# Changing an antibody Fv against small ubiquitin-related modifier

The target was small ubiquitin-related modifier: MSEEKPKEGVKTENDHINLKVAGQDGSVVQFKIKRHTPLSKLMKAYCERQGLSMRQIRFRFDGQPINETDTPAQLEMEDEDTIDVFQQQTGGAASRGTVLHPALAVEW

The starting Fv, numbered sequentially along each chain, was: VH: EVQLVESGGGLVQPGGSLRLSCAASGFYFGTADMHWVRQAPGQGLEWVAYIRVAIGITSYADSVKGRFTISADTSKNTAYLQMNSLRAEDTAVYYCARAPPIVEVDGEDMWIYYWGQGTLVTVSS VL: DIQMTQSPSSLSASVGDRVTITCRASQSIYDYLAWYQQKPGKAPKLLIYSASTLQSGVPSRFSGSRSGTDFTLTISSLQPEDFATYYCQQYDYSSNSMTFGQGTKVEIK

This is the structural model for those sequences.
């Protein structure tokens, strides 16, 4: 079992931000990520947790696709910002934008 | 408003079985992390079982492994605790609990924000 | 398995006193620790998560801190409504399991 000795103590909020990942079904998963960590790591963790493959879904911030190497700092994300998740569309326009399902209003 | 309502508690003899239900509302159940936590009379809190509903991963306290089974039915927004081979030491109030995690790149933290009111299980001759 | 040792098991204090409750983890758990308050006949209520973050709606007289594997809940000025039992809790991601401390009963003199 490895351990880490934090020299800075427990207050390192400047290194991390909290992001919400919102599905069209109204689900929300919260992530804590360093500002300079590639968002591809968050996306992979989300897929593993939800039982999804990266080919099944798309991630967007402010309506724009998130690239593999984008970081929270590069996209100027702030604490409590939301990343939207859309199912990869094979027969419709479900990937066009913001969440259309009213269930998001229920979960918050 | 998030609500968790337990039911199914009661009096049962040692060696018997009982199934507890936790009806959930106010959140999307299909990706929830659900727990059962129990408290024997006059005693502290003891975690019992966990399910990540989205992928069906479960875990159990050593004290109940092999005897208890946690499950979920997304069509009914309900989690269950099937308790078999019950013993006197299983007597407790059983709480259903929802613990939305904070996920980190290499792990996650989880604490219980939403608790049900509990259902009493008494195992007695 | 991670063990949590909570102390004291009980204490008596007067309104206005500073109260300190500790939990020690058997190994490093970073800041992955929560504190709960439970009043008789009620479900527990979350006070603090991530060792030191105060849950919304919880009075600011409650605070949490960490030094290595030792975690502390402090009530800076005890109020009559703080008469309760307090529990710490950790979550072990590697086994998807939780562990609670044994509890500390706070009684008002």
């Amino acid at each position: 079992m490895s351990e880490e000795k934090p020299k800075e103590g427990v207050k390192t909020e400047n290194d991390h931000i909290n992001l919400k990942v919102a599905g069209q079904d109204g689900s929300v998963v919260q992530f804590k990520i360093k500002r300079h960590t590639p968002l591809s790591k968050l996306m992979k963790a989300y897929c593993e947790r939800q039982g999804l493959s990266m080919r099944q879904i798309r991630f967007r911030f402010d309506g724009q696709p998130i690239n593999e190497t984008d970081t929270p700092a590069q996209l100027e994300m702030e604490d409590e910002d939301t990343i939207d998740v859309f199912q990869q569309q094979t027969g419709g326009a479900a990937s066009r934008g913001t969440v259309l399902h009213p269930a998001l209003a229920v979960e918050w | 408003e998030v609500q968790l309502v337990e039911s199914g508690g009661g009096l049962v003899q040692p060696g018997g079985s009982l199934r507890l239900s936790c009806a959930a509302s106010g959140f999307y159940f299909g990706t929830a992390d659900m727990h059962w936590v129990r408290q024997a009379p006059g005693q502290g809190l003891e975690w019992v079982a966990y399910i990540r509903v989205a992928i069906g991963i479960t875990s159990y306290a050593d004290s109940v492994k092999g005897r208890f089974t946690i499950s979920a039915d997304t069509s009914k927004n309900t989690a269950y605790l099937q308790m078999n081979s019950l013993r006197a030491e299983d007597t407790a109030v059983y709480y259903c609990a929802r613990a939305p995690p904070i996920v980190e790149v290499d792990g996650e933290d989880m604490w219980i924000y939403y608790w049900g009111q509990g259902t009493l299980v008494t195992v007695s001759s | 398995d991670i063990q949590m040792t909570q102390s004291p098991s009980s204490l008596s204090a007067s309104v206005g006193d500073r109260v300190t409750i500790t939990c020690r983890a058997s190994q490093s758990i970073y800041d992955y620790l929560a504190w709960y308050q439970q009043k008789p006949g009620k479900a527990p209520k979350l006070l603090i998560y991530s060792a030191s973050t105060l849950q919304s709606g919880v009075p600011s007289r409650f605070s949490g801190s960490r030094s290595g594997t030792d975690f502390t809940l402090t009530i800076s000025s005890l109020q009559p409504e703080d008469f309760a039992t307090y529990y710490c809790q950790q979550y072990d991601y590697s086994s998807n399991s939780m562990t609670f401390g044994q509890g500390t009963k706070v009684e008002i003199k």

All structures and binding outcomes here were computed, not measured.

1. The first mutant, heavy-chain R52M with light-chain Q27V, was predicted to bind worse than the starting design, which remained the template. Heavy-chain Arg52 had rested against target Arg49 despite their like charges, while light-chain Gln27 had no stable contact. The mutant could not be placed reliably, leaving the loss unexplained.

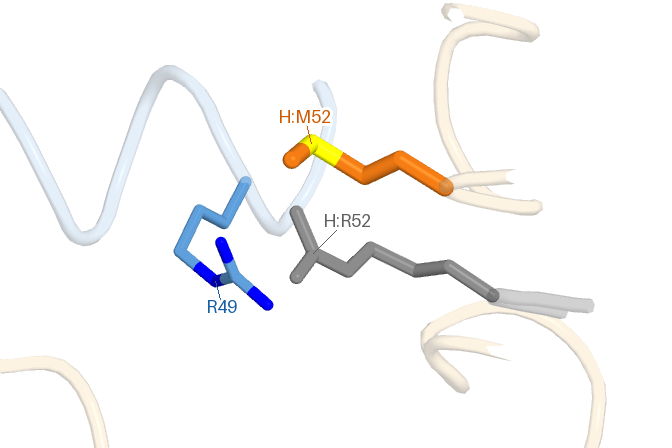
Heavy-chain R52M beside target Arg49, with the old side chain gray, the new one orange and target residues blue. Each close-up shows one of several predicted models, with close polar atoms joined by dashes; only those that persist from model to model count as bonds in the text.

2. Heavy-chain G30K and V103W came out far ahead in the prediction and were carried forward. Heavy-chain Val103 had touched target Phe31 and Arg49 and formed backbone hydrogen bonds with target Gln30 and Lys32. Tryptophan kept these and reached target Val29 and Gln50, plausibly because its broad ring spanned strand and helix. The pose shifted, and heavy-chain Pro101 engaged target Val29 and Gln30. Heavy-chain position 30 made no lasting contact either way, though neither change was tested alone.

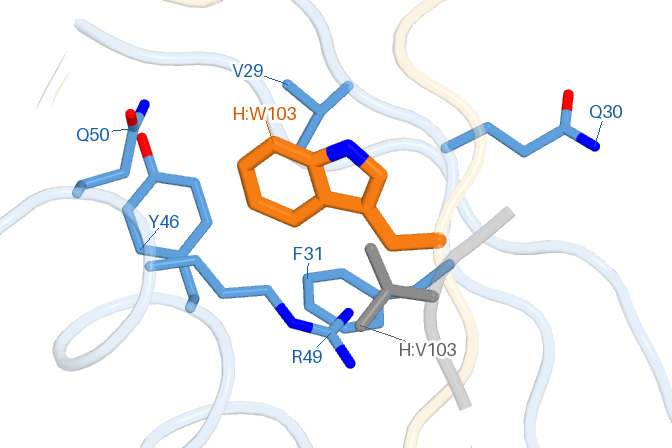
Heavy-chain V103W among target Val29, Phe31, Arg49 and Gln50.

3. With heavy-chain Y28D, P101G and W103I, the Fv was much less likely to bind, by the model. Isoleucine preserved the backbone pairing but missed target Val29 and Gln50, and glycine lost proline's backbone bond to target Gln30. Aspartate gave up tyrosine's packing along target Asp25, Gly26 and Ser27. Any of these losses could have mattered.

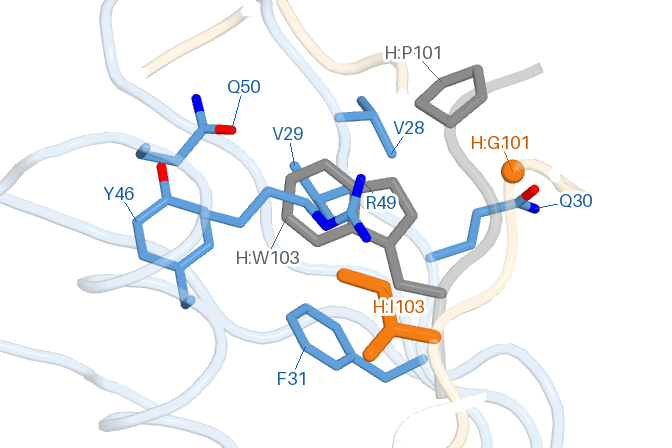
Heavy-chain W103I and P101G near target Val29, Gln30 and Phe31.

4. Heavy-chain Y28R plus light-chain S95L was predicted to bind far worse. The tyrosine had lain against target Asp25 through Ser27, whereas the serine had no regular partner. Arginine might seem suited to that aspartate, but no dependable complex emerged to show a pairing.

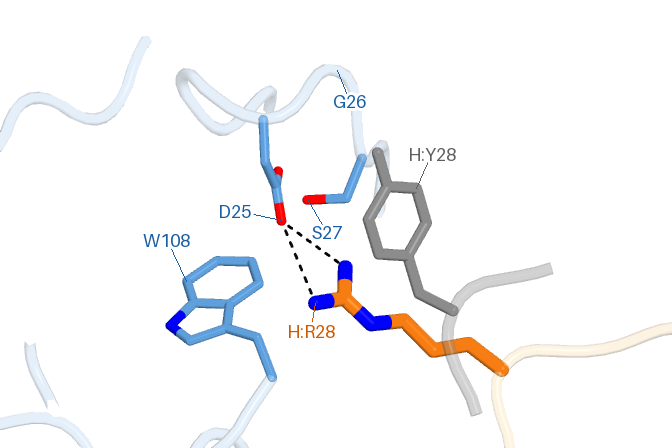
Heavy-chain Y28R beside target Asp25, Gly26 and Ser27.

5. The mutant carrying heavy-chain Y28F, W103G and G107K came out behind in the prediction. Phenylalanine retained tyrosine's contacts. Heavy-chain Gly103 kept the backbone pairing without any of tryptophan's packing, and Lys107 lost a backbone hydrogen bond to target Arg49. These latter changes seemed the likelier causes.

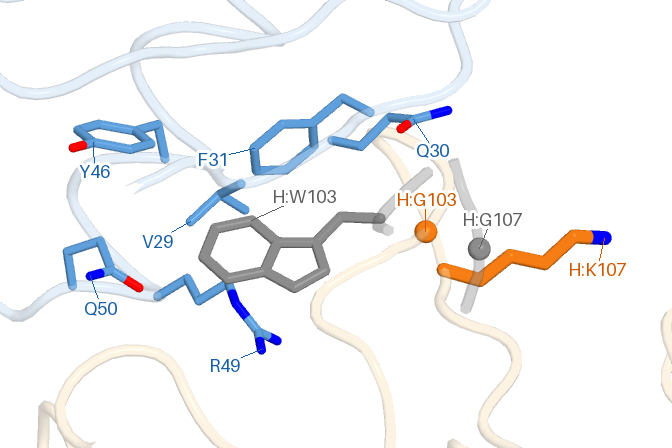
Heavy-chain W103G and G107K with target Phe31, Arg49 and Gln50.

6. Heavy-chain Y28F and I55L left the Fv far less likely to bind, by the model. In a shifted pose, phenylalanine lost target Asp25, and leucine met target Arg49 where isoleucine had met Gln50. Different branching may have suited the helix poorly, but such modest differences hardly explained so large a drop.

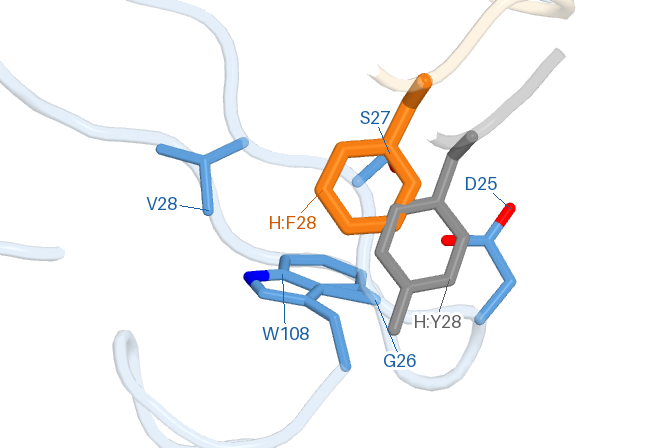
Heavy-chain Y28F alongside target Asp25, Gly26 and Ser27.

7. Pairing heavy-chain Y28H with E108W gave worse predicted binding. Histidine kept tyrosine's packing and hydrogen-bonded to the backbone of target Asp25, while tryptophan leaned on target Arg49, which glutamate had only grazed. Removing a negative charge near that arginine may have outweighed the added contacts.

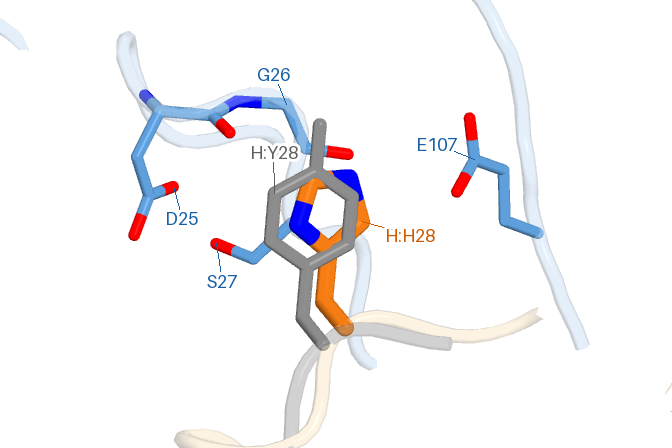
Heavy-chain Y28H near target Asp25, Gly26 and Ser27.

8. Heavy-chain Y28K, I102L and E108Y fell far behind in the prediction. The original residues had, respectively, lain along target Asp25 through Ser27, packed against Gln30 and brushed Arg49. Without a trustworthy pose, their replacements' contacts could not be read.

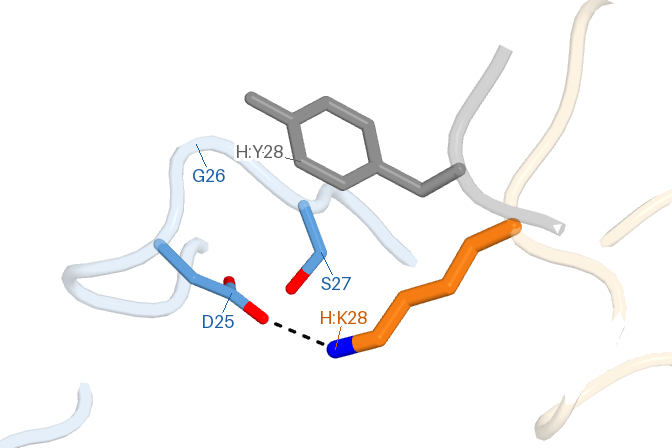
Heavy-chain Y28K with target Asp25, Gly26 and Ser27.

9. The heavy-chain E104N and E108P mutant was predicted to bind worse. Asparagine still touched target Lys32, but proline lost glutamate's faint contact with target Arg49. As the Fv moved, heavy-chain Asp106 gained a salt bridge to target Lys41, while heavy-chain Trp103 lost target Val29 and Gln50, apparently a poor exchange.

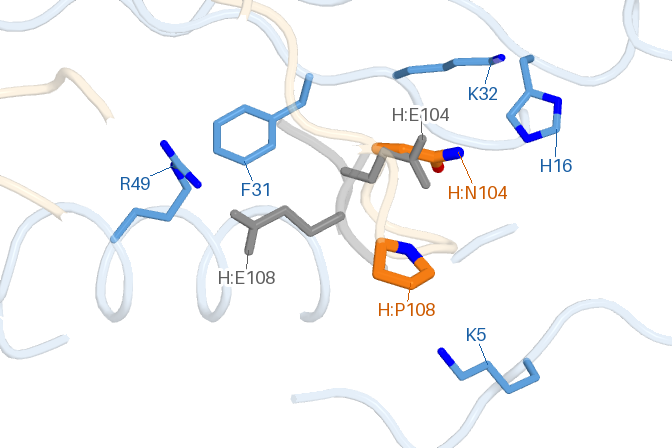
Heavy-chain E104N and E108P near target Lys32 and Arg49.

10. Heavy-chain P101I with E104D was much less likely to bind, by the model. Isoleucine lacked proline's contact with target Val29 and backbone bond to Gln30, although aspartate stayed against target Lys32. Heavy-chain Ile55 and Trp103 both parted from target Gln50, suggesting poorer seating on the helix.

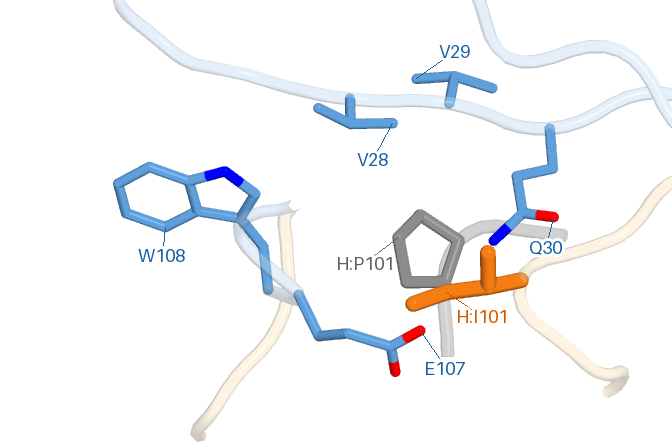
Heavy-chain P101I beside target Val28, Val29 and Gln30.

11. Combining heavy-chain K30D, T31F and E104D put the mutant far behind in the prediction. Heavy-chain position 30 still had no partner, Phe31 turned threonine's glancing contacts into packing against target Gln50 and Leu104, and heavy-chain Pro101 lost target Val29. E104D preserved contact with target Lys32, but its recurrence cast some suspicion on the shorter acid.

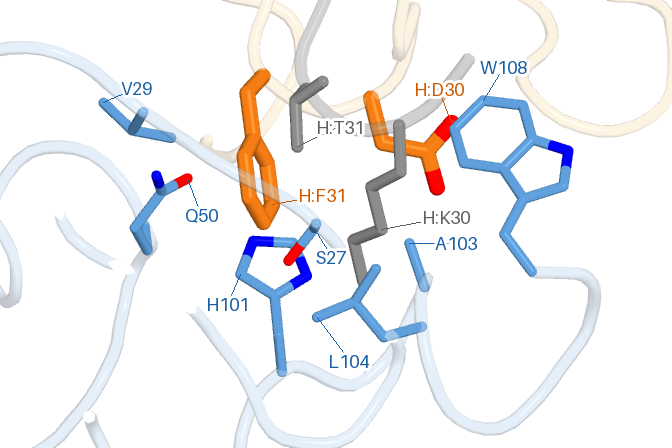
Heavy-chain T31F and K30D with target Val29, Gln50 and Leu104.

12. Heavy-chain Y28T and R52H were predicted to make binding far worse. They removed the ring beside target Asp25 and the positive charge near target Arg49. Easing that repulsion might look helpful, but the model found no reliable arrangement, and the cause stayed unclear.

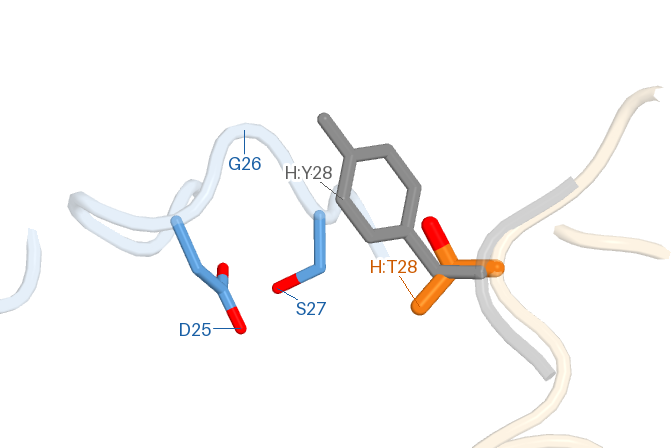
Heavy-chain Y28T, overlaid on the template's pose, near target Asp25, Gly26 and Ser27.

13. With heavy-chain Y28S, V105S and D106N, binding became far less likely, by the model. Heavy-chain Val105 had nestled among target Phe31, Ile33, Lys41 and Leu42, while the aspartate only skimmed target Thr37 and Lys41. Polar serine probably suited valine's largely hydrophobic site poorly, although the tyrosine was also gone and the mutant's placement was uncertain.

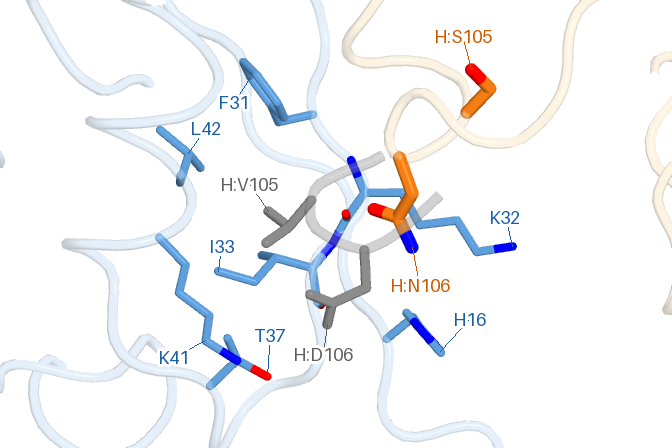
Heavy-chain V105S and D106N, overlaid on the template's pose, near target Phe31, Ile33, Lys41 and Leu42.

14. Heavy-chain W111Y with light-chain Q55E was predicted to bind better and became the template. Neither position steadily touched the target before or after, so the effect was presumably indirect. In the shifted pose, the heavy-chain Val105 backbone and light-chain Tyr93 hydrogen-bonded to target Arg49, whose charge was no longer close to heavy-chain Arg52. Heavy-chain Thr31 gained packing against target Gln50, while heavy-chain Pro101 loosened from target Val29 and Gln30.

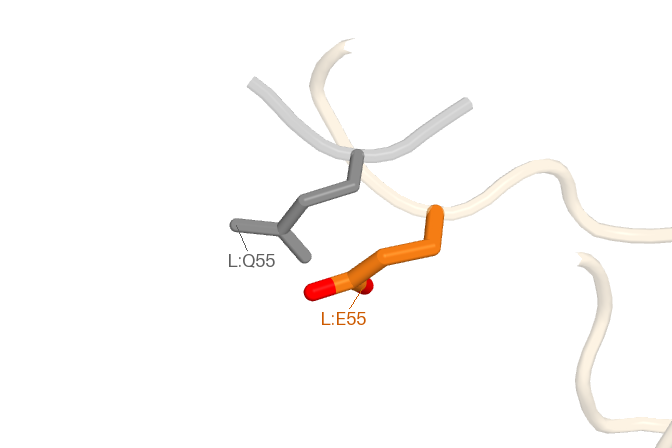
Light-chain Q55E, with no target residue near enough to draw.

15. Heavy-chain Y28N, P100S and P101I came out ahead in the prediction and were kept. Asparagine only grazed target Asp25, where tyrosine had packed, so the ring was dispensable here. Serine had no stable contact and isoleucine only a faint one, much like the prolines they replaced. The benefit may have come from repositioning, which brought heavy-chain Val105 against target Phe31 and heavy-chain Glu108 against target Arg49, even though heavy-chain Arg52 again neared that arginine.

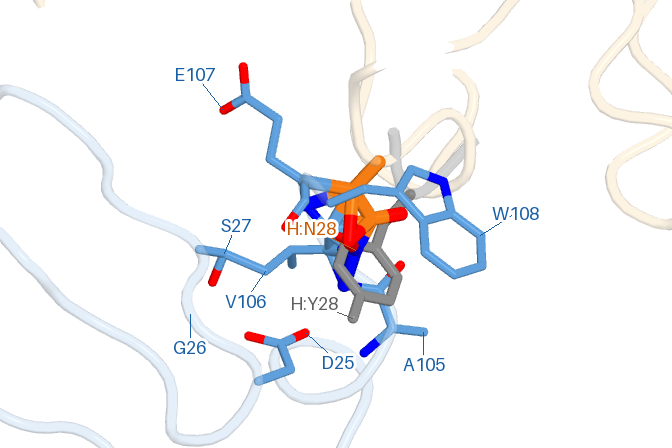
Heavy-chain Y28N beside target Asp25, Gly26 and Ser27.

16. The mutant with heavy-chain F27V, F29L and I102T was predicted to bind much worse. Threonine kept isoleucine's contact with target Gln30 and added a hydrogen bond there. However, heavy-chain Trp103 lost target Tyr46, and heavy-chain Val105 and light-chain Tyr93 lost their bonds to target Arg49. Neither phenylalanine had steadily touched the target, but they may have supported their loop's shape.

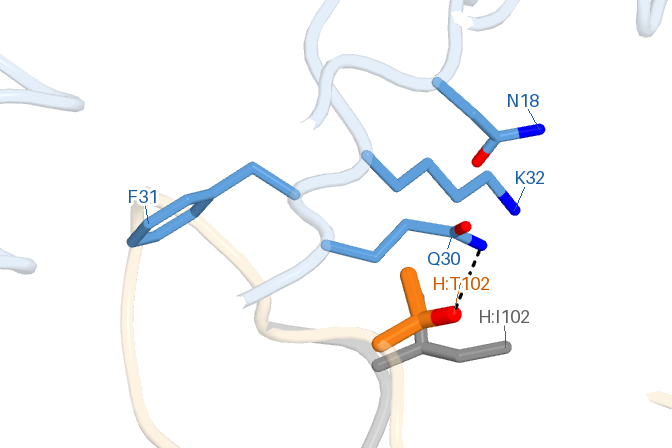
Heavy-chain I102T near target Gln30, Phe31 and Lys32.

17. Heavy-chain N28D, I101E and W103I came out far behind in the prediction. Aspartate lost the faint contact with target Asp25, perhaps through repulsion, and glutamate merely brushed target Gln30. Heavy-chain Ile103 kept the backbone pairing but missed target Tyr46 and Gln50, while the heavy-chain Glu104 and Val105 backbones released target Arg49. A smaller side chain again seemed to cover the helix poorly.

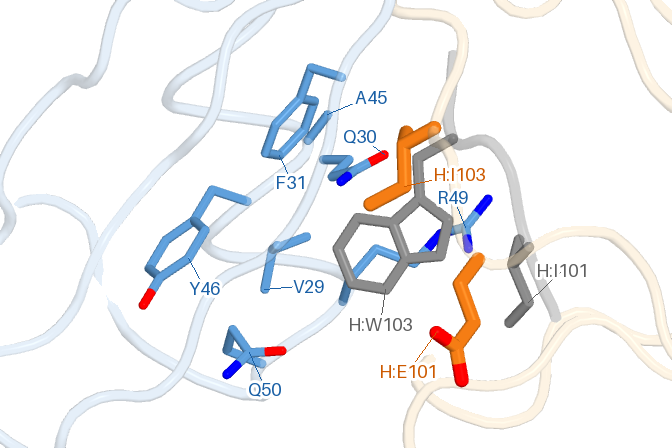
Heavy-chain W103I and I101E among target Gln30, Phe31, Tyr46 and Arg49.

The best design was mutant 15, predicted to bind far better than the start, with a confidently modelled interface. It carried heavy-chain Y28N, G30K, P100S, P101I, V103W and W111Y, plus light-chain Q55E: VH: EVQLVESGGGLVQPGGSLRLSCAASGFNFKTADMHWVRQAPGQGLEWVAYIRVAIGITSYADSVKGRFTISADTSKNTAYLQMNSLRAEDTAVYYCARASIIWEVDGEDMYIYYWGQGTLVTVSS VL: DIQMTQSPSSLSASVGDRVTITCRASQSIYDYLAWYQQKPGKAPKLLIYSASTLESGVPSRFSGSRSGTDFTLTISSLQPEDFATYYCQQYDYSSNSMTFGQGTKVEIK

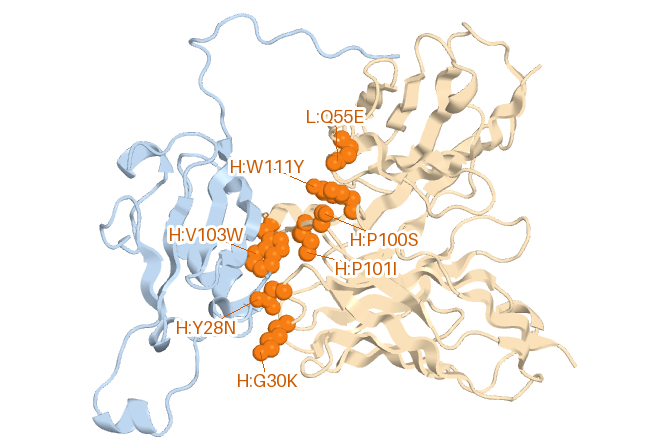
The whole final complex, with the target pale blue, the Fv pale orange and side chains differing from the start as orange spheres.

Overall, the predictions favored a heavy-chain CDR3 loop that paired its backbone with the target strand at Gln30 and Lys32. They preferred a large aromatic at heavy-chain position 103, reaching from target Val29 and Phe31 to the helix, alongside a compact hydrophobic residue at heavy-chain 105. In the best design, target Arg49 was held by loop backbone hydrogen bonds, a salt bridge from heavy-chain Glu108 and a hydrogen bond from light-chain Tyr93.

The predictions disfavored mutants that shrank heavy-chain Trp103, made Val105 polar, or replaced that chain's Arg52, Ile55, Ile102, Glu104 or Glu108, although none of these changes was tested alone. New contacts elsewhere did not appear to compensate for lost packing around the tryptophan.